A nanobody against a nucleotidyltransferase domain-containing protein

The surface we are looking at is one face of a helix and the loops beside it, on a nucleotidyltransferase domain-containing protein from Candidatus Desantisbacteria. The nanobody covers a patch of small nonpolar side chains, bordered by lysines, an arginine and an aspartate.

The target sequence: MKLFEEWQDRNEQGAKILKRCKAVLCDIVPNAELILYGSSARGKIDHESDIDILVLVNTLVDWNLTDTIRNAIYDISLEENVVISTIIREKSLWMSPDYCLLPLYQNINREGVMVK

The starting nanobody: QVQLQESGGGLVQAGGSLRLSCTASGRTDDLYAMGWFRQAPGKEREFVATVNLYTDRTDYADSVKGRFTISRDNAKNTVYLQMNSLKPEDTAVYYCAASDDARPMRYVKDLYWGQGTQVTVSS

The predicted pose of the binder on its target:
């Protein structure tokens, strides 16, 4: 994964948006991890493409948690006038052998940016 | 790298009010939250109040809910603690705290600290 500080230096407004997301996620699940991936992680945030994020949590992911997280991120997306695409996974499952073989896992592991 | 400067402490009679201020300087862009802790003589430092700098959500210790209000001035990197209906039990050194951790402040171990300001509530 890439360092957030290096990505942030090229993406100051994007970092502000992602830190807002991180703050809200940690109010919902205190140890939530937020990872930026996709084209925004490779370059800078582009107004024509989604901001792609992975949320990893250390608790069971059920409908209520998913809905709570998605609604909170959606509210930020409206206020900031961006589109945020959110994947939510339990960290232990994401780190399992089955997930490690998926192309998305490998892309995130290579190019993702862990939000501080 | 972050410096915190408190002000506003003093002596007040029970039932009175005080307003504490704390201004952050240095690398303030890294901060997620600012807040207040207090320490009475012979006791452990305890959480009082916090405000999240990204969401404006606030949290309070049960002992001060309804009496204390935390607020902020975005333009000045300053937080305030309005303390109303003060009791002798509120007598303590009040410390400003800041966090560069996204987790709620009451759960964070490594905080930035001010030097503290004395609040004394007489009966």
């Amino acid at each position: 994964m890439k360092l957030f500080e290096e990505w942030q230096d090229r993406n100051e407004q994007g970092a502000k948006i992602l830190k807002r997301c991180k703050a809200v996620l940690c109010d919902i699940v205190p140890n939530a991890e937020l990872i930026l991936y996709g084209s925004s992680a490779r370059g800078k945030i582009d107004h024509e493409s989604d901001i792609d994020i992975l949320v990893l949590v250390n608790t069971l992911v059920d409908w209520n948690l998913t809905d709570t997280i998605r609604n909170a991120i959606y509210d930020i997306s409206l206020e900031e006038n961006v589109v945020i695409s959110t994947i939510i996974r339990e960290k232990s499952l994401w780190m399992s052998p089955d997930y490690c073989l998926l192309p998305l896992y490998q892309n995130i592991n290579r190019e993702g940016v862990m939000v501080k | 790298q972050v410096q915190l400067q408190e002000s506003g402490g003093g002596l007040v009679q029970a039932g009175g009010s005080l307003r504490l201020s704390c201004t952050a300087s240095g690398r303030t862009d890294d901060l997620y939250a600012m807040g207040w802790f207090r320490q009475a003589p012979g006791k452990e430092r305890e959480f009082v109040a916090t405000v999240n700098l990204y969401t404006d959500r606030t949290d309070y210790a049960d002992s001060v809910k309804g009496r204390f209000t935390i607020s902020r001035d975005n333009a000045k990197n300053t937080v305030y603690l309005q303390m109303n209906s003060l009791k002798p039990e509120d007598t303590a050194v009040y410390y400003c705290a800041a966090s560069d951790d996204a987790r709620p402040m009451r759960y964070v171990k490594d905080l930035y600290w001010g030097q503290g300001t004395q609040v004394t509530v007489s009966s």

Numbering runs sequentially along each chain and follows no antibody scheme. In the binder's CDR1, Y32 lies against target K19, A23 and K116. In CDR2, Y54 and T55 cover the helix while R57 pairs with target D27. In CDR3, A102 meets target K22 and C26, and R103 reaches target P30.

All structures and binding outcomes here come from computation, not experiment. Each variant mutates the running best, which at first is the starting nanobody.

1. We begin with D30Y+Y54D. Binder D30 only grazes target K19, while Y54 rests on target K19, R20 and A23. The pair is predicted to be severely damaging, and the binder can no longer be placed reliably. An aspartate might seem to suit these basic neighbours, but their long side chains may prefer a ring to lie against. D30Y could also be responsible.

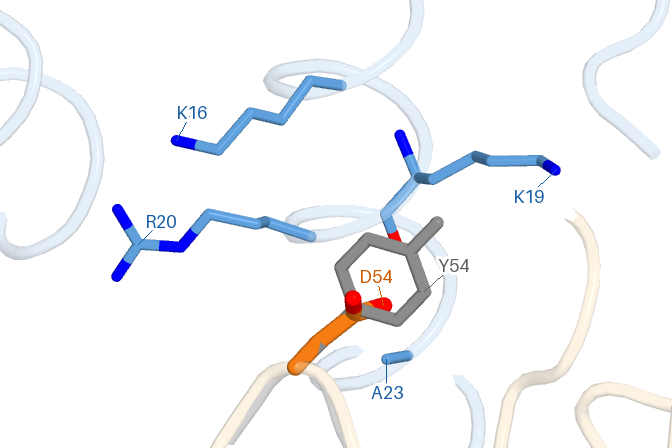
Y54D near target K16, K19, R20 and A23, with the variant overlaid on the earlier pose, the old side chain gray, the new one orange and target residues blue. Only one of the repeated predictions is pictured each time, with dashes for its possible hydrogen bonds; a bond that most other predictions lack is treated as absent in the text.

2. In R57K+A102E, we change the binder arginine that forms a salt bridge with target D27 and the alanine that sits against target K22 and C26. This is expected to hurt badly. No dependable pose emerges. Lysine keeps the charge with a shorter reach, and glutamate may crowd a space suited to a methyl group.

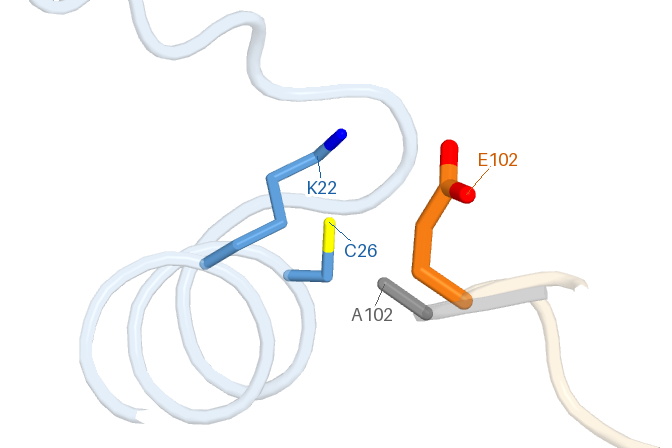
A102E beside target K22 and C26.

3. Y32W+Y54Q replaces two binder tyrosines. Y32 contacts target K19, A23 and K116 and hydrogen-bonds to the K116 backbone, while Y54 covers target K19, R20 and A23. The variant is predicted to be highly damaging, and its placement is uncertain. Tryptophan lacks the hydroxyl and glutamine lacks the ring, so either could spoil the fit.

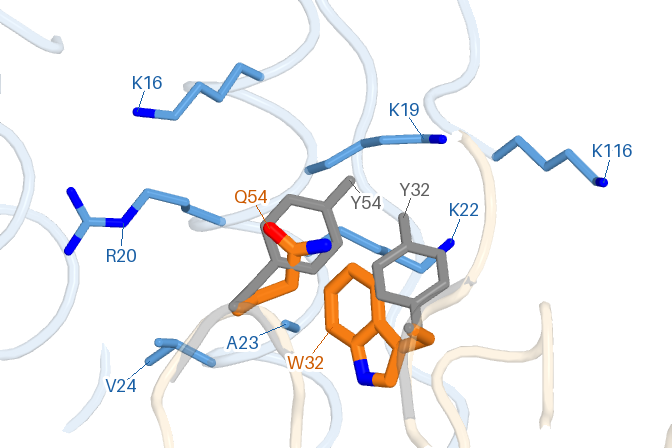
Y32W+Y54Q overlaid on the earlier pose, among target residues including K19, R20, A23 and K116.

4. Next comes N52K+T55V, both in CDR2. N52 brushes target A23, and T55 sits on target A23 and V24. Together the mutations are expected to hurt a great deal. There is no reliable complex to inspect. Since valine is about the size of threonine, the long, charged lysine is the likelier suspect, though this pair cannot prove it.

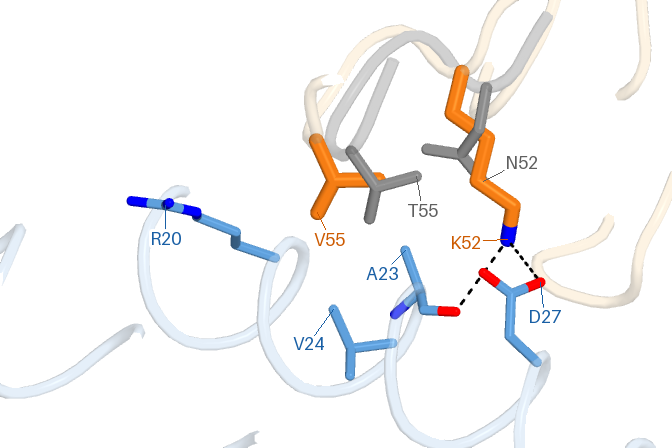
N52K+T55V with target R20, A23, V24 and D27.

5. T55I changes only the binder threonine resting on target A23 and V24. It is predicted to be advantageous and becomes the running best. Isoleucine keeps both partners, although binder Y54 loses its contact with target A23. A larger nonpolar side chain probably covers this hydrophobic spot more effectively.

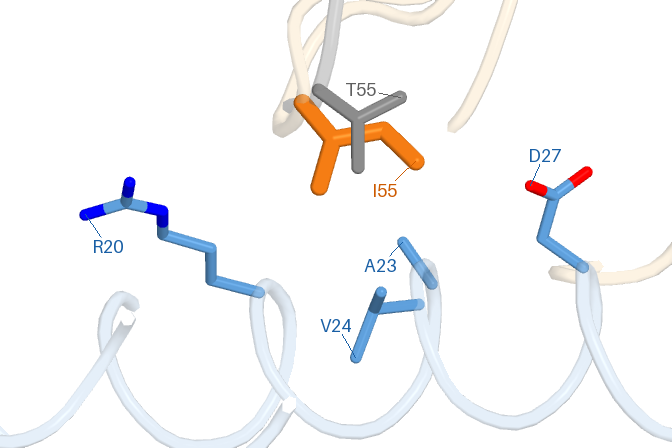
T55I with target R20, A23, V24 and D27.

6. With I55 in place, we turn to D30L+R57Y. Binder D30 skims target K19, and R57 holds the salt bridge to target D27. The combination is predicted to be strongly damaging. The binder shifts, leaving L30 without a lasting partner and Y57 against target M95. This suggests that the salt bridge helps locate the nanobody on the helix.

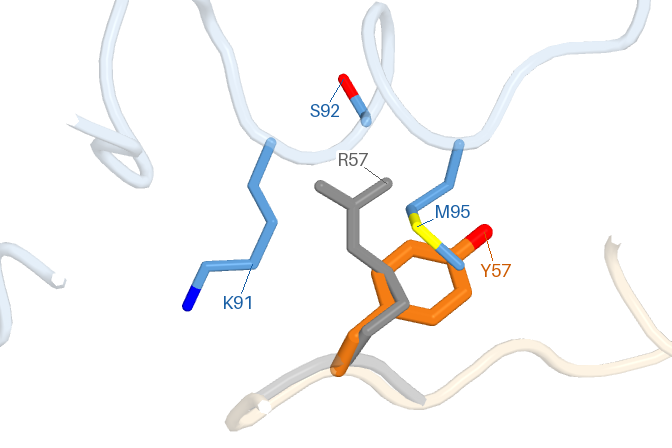
R57Y near target K91, S92 and M95, with the earlier binder overlaid on the variant's pose.

7. N52M alters a single binder residue in light contact with target A23. It is expected to hurt severely, and the model settles on no trustworthy pose. That faint contact does not explain the result. Perhaps asparagine supports the shape of CDR2, or perhaps longer side chains, whether methionine or the earlier lysine, lack room.

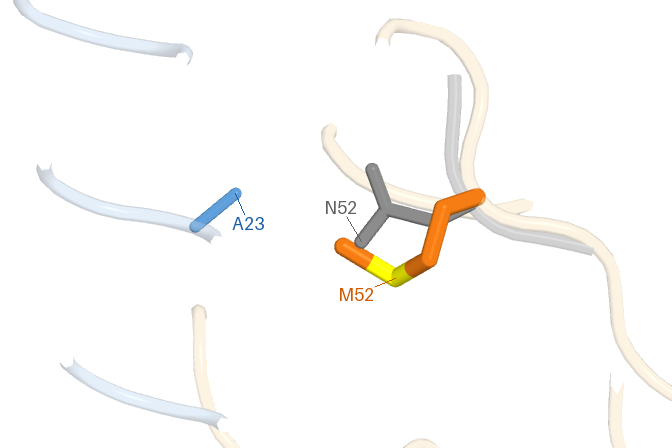
N52M beside target A23, with the variant overlaid on the earlier pose.

8. Now consider Y32Q. In the running best, this tyrosine lies against target K19, K22, A23 and K116 and bonds to the K116 backbone. The mutation is predicted to be damaging. Glutamine only grazes those four residues, and the hydrogen bond disappears. Elsewhere, binder D30 gains a backbone hydrogen bond to target K19 and Y54 reaches target K16, while R103 leaves target P30. The gains apparently cannot replace the tyrosine's broad contact.

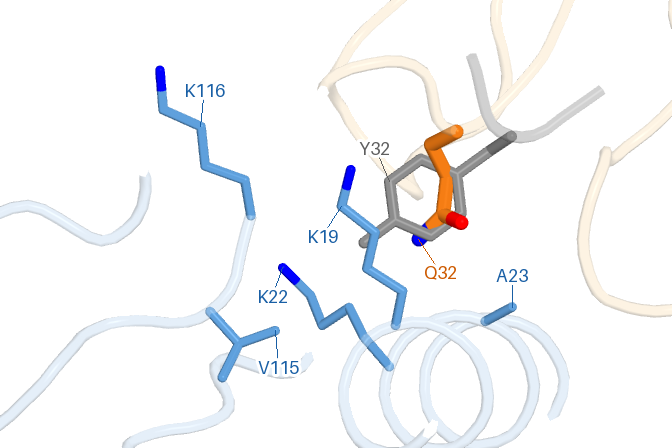
Y32Q among target K19, K22, A23, V115 and K116.

9. Y54T+R103K changes the binder ring on target K19 and R20, along with the arginine on target P30. This is expected to hurt considerably. T54 contacts target R20 and A23 but misses K19. K103 stays on target P30, joined by binder Y107, and binder Y32 loses target K22. Poorer coverage of the helix is a plausible cause, though the lysine may contribute.

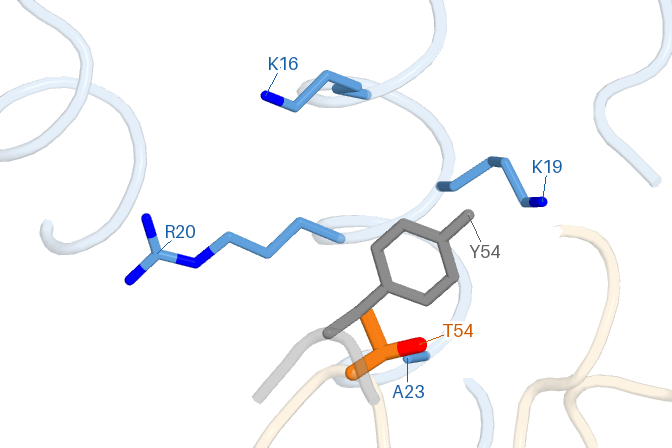
Y54T with target K16, K19, R20 and A23.

10. D30G+Y32H takes us to CDR1, where D30 brushes target K19 and Y32 spans target K19, K22, A23 and K116. The variant is predicted to be very damaging. G30 still grazes target K19. Histidine keeps the hydrogen bond to the target K116 backbone, yet packs against K19 alone. The bond therefore seems insufficient without the larger ring, although glycine may also loosen the loop.

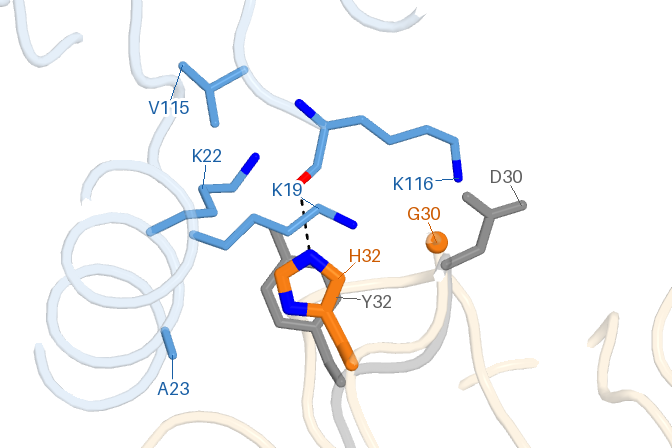
D30G+Y32H with target K19, K22, A23, V115 and K116.

11. I55T+R106E restores threonine over target A23 and V24 and reverses the charge of a binder residue with no stable target partner. The pair is expected to hurt. T55 keeps both contacts and adds a hydrogen bond to target D27, while E106 remains unengaged. Binder Y54 regains target A23, and R103 loses target P30. This fits a preference for isoleucine at binder position 55, with the effect of R106E unresolved.

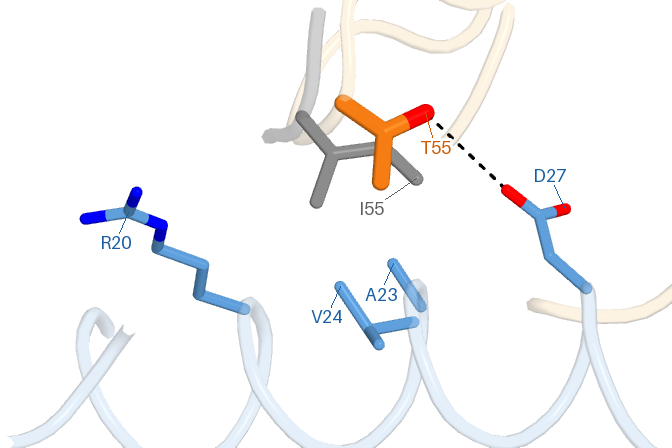
I55T with target R20, A23, V24 and D27.

12. In Y54S+A102E, one binder side chain shrinks and another grows. Y54 lies on target K19 and R20, and A102 on target K22 and C26. The result is predicted to be severely damaging, with no reliable placement of the binder. Lost aromatic packing and crowding by glutamate are both reasonable explanations.

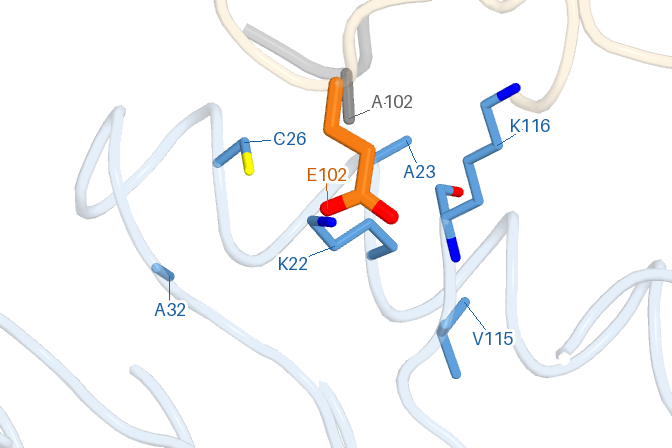
A102E overlaid on the earlier pose, near target K22, A23, C26, A32, V115 and K116.

13. A102E now appears alone, replacing the binder methyl group against target K22 and C26. It is expected to hurt badly, and again the pose is uncertain. This mutation could thus account for both pairs that contained it, without clearing its partners. The site probably has too little room for a carboxylate, despite the nearby lysine.

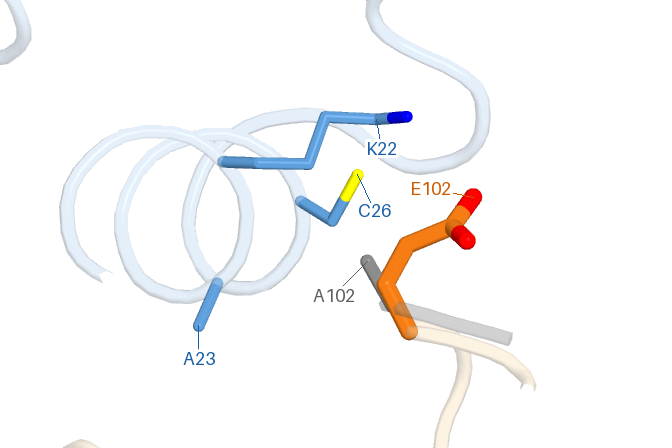
A102E with target K22, A23 and C26.

14. I55V+P104R shortens the binder isoleucine on target A23 and V24 and replaces a proline that skims target C26 and D27. The variant is predicted to be highly damaging. R104 makes a salt bridge with target D27, but V55 retains only target V24. The new charge pair may be outweighed by thinner packing, by loss of the proline's rigidity in CDR3, or by both.

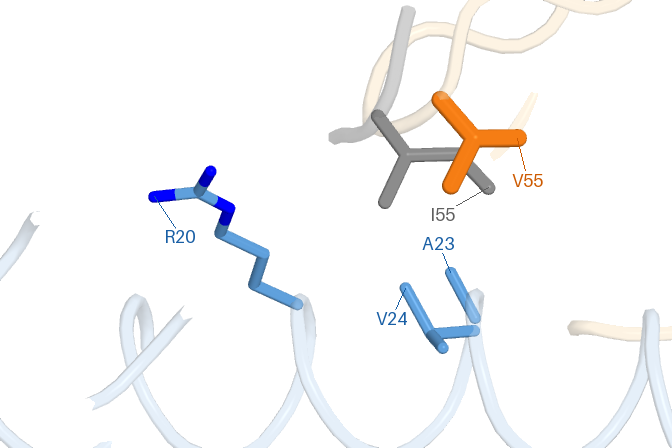
I55V with target R20, A23 and V24.

15. R103N+K109E removes two positive charges from CDR3. R103 leans on target P30, and K109 has no persistent target contact. The pair is expected to help and becomes the running best. N103 packs against target N31 and hydrogen-bonds to both its side chain and backbone, while E109 stays unengaged. The amide pairing may explain the gain, but a less positive binder could also suit this lysine-rich surface.

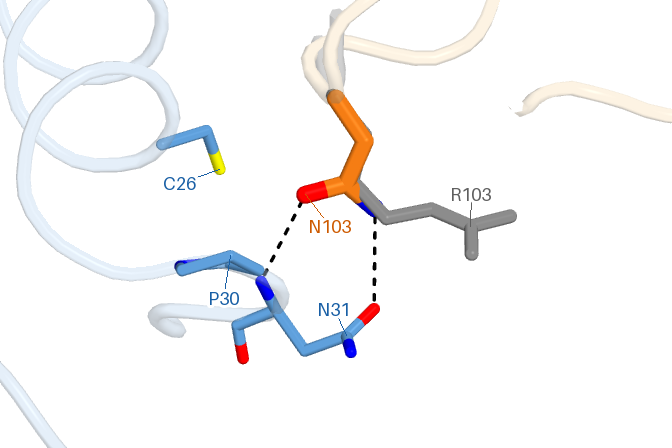
R103N with target C26, P30 and N31.

16. On that background, M105I+Y107M changes two CDR3 residues, neither in regular contact with the target. This is predicted to be advantageous, and both mutations join the running best. M107 now rests on target P30, while I105 has no lasting partner. Flexible, nonpolar methionine plausibly fits against the proline ring, though isoleucine may contribute by shaping the loop.

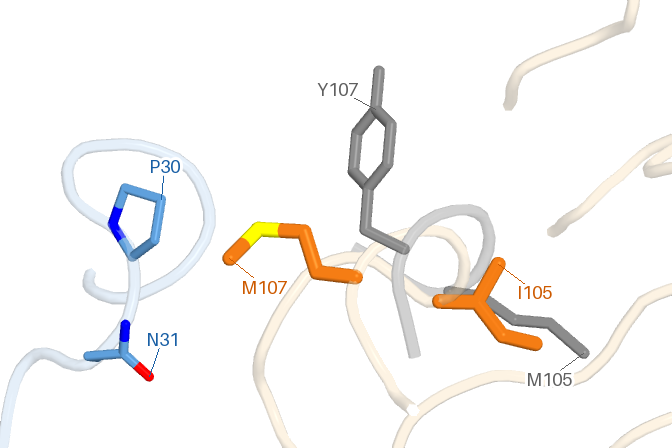
M105I+Y107M near target P30 and N31.

The best design overall is variant 16, which carries T55I+R103N+M105I+Y107M+K109E. Together these mutations are predicted to be strongly advantageous over the start, and the interface is modelled with confidence.

Its sequence: QVQLQESGGGLVQAGGSLRLSCTASGRTDDLYAMGWFRQAPGKEREFVATVNLYIDRTDYADSVKGRFTISRDNAKNTVYLQMNSLKPEDTAVYYCAASDDANPIRMVEDLYWGQGTQVTVSS

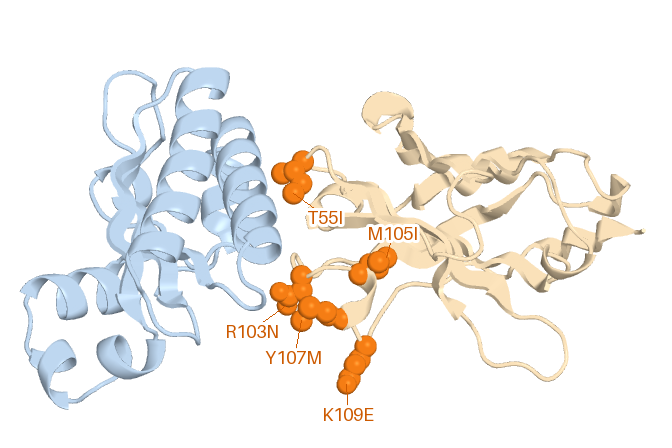
The whole final complex, with the target pale blue, the binder pale orange and side chains that differ from the start as orange spheres.

So what does this target want from a binder? Along the helix, the predictions favor two tyrosines. Binder Y32 covers target K19, K22, A23 and K116 and bonds to the K116 backbone. Binder Y54 lies on target K19 and R20, although it is never mutated alone. The predictions also favor isoleucine at binder position 55, over target A23, V24 and D27, and keeping R57 for its salt bridge to target D27. A backbone hydrogen bond from binder D29 to target K19 completes this side of the final model.

In CDR3, the favored arrangement is a small alanine at 102 against target K22 and C26, an amide at 103 for target N31, and a flexible nonpolar side chain at 107 for target P30. The last two each arrive with a companion mutation, so their individual value is uncertain.

The predictions argue against glutamate at binder position 102, long side chains at 52, and replacing either helix-facing tyrosine with the residues tried here. They also caution against trading close packing for an extra hydrogen bond or salt bridge, or placing an acid in the interface simply because a target lysine is near.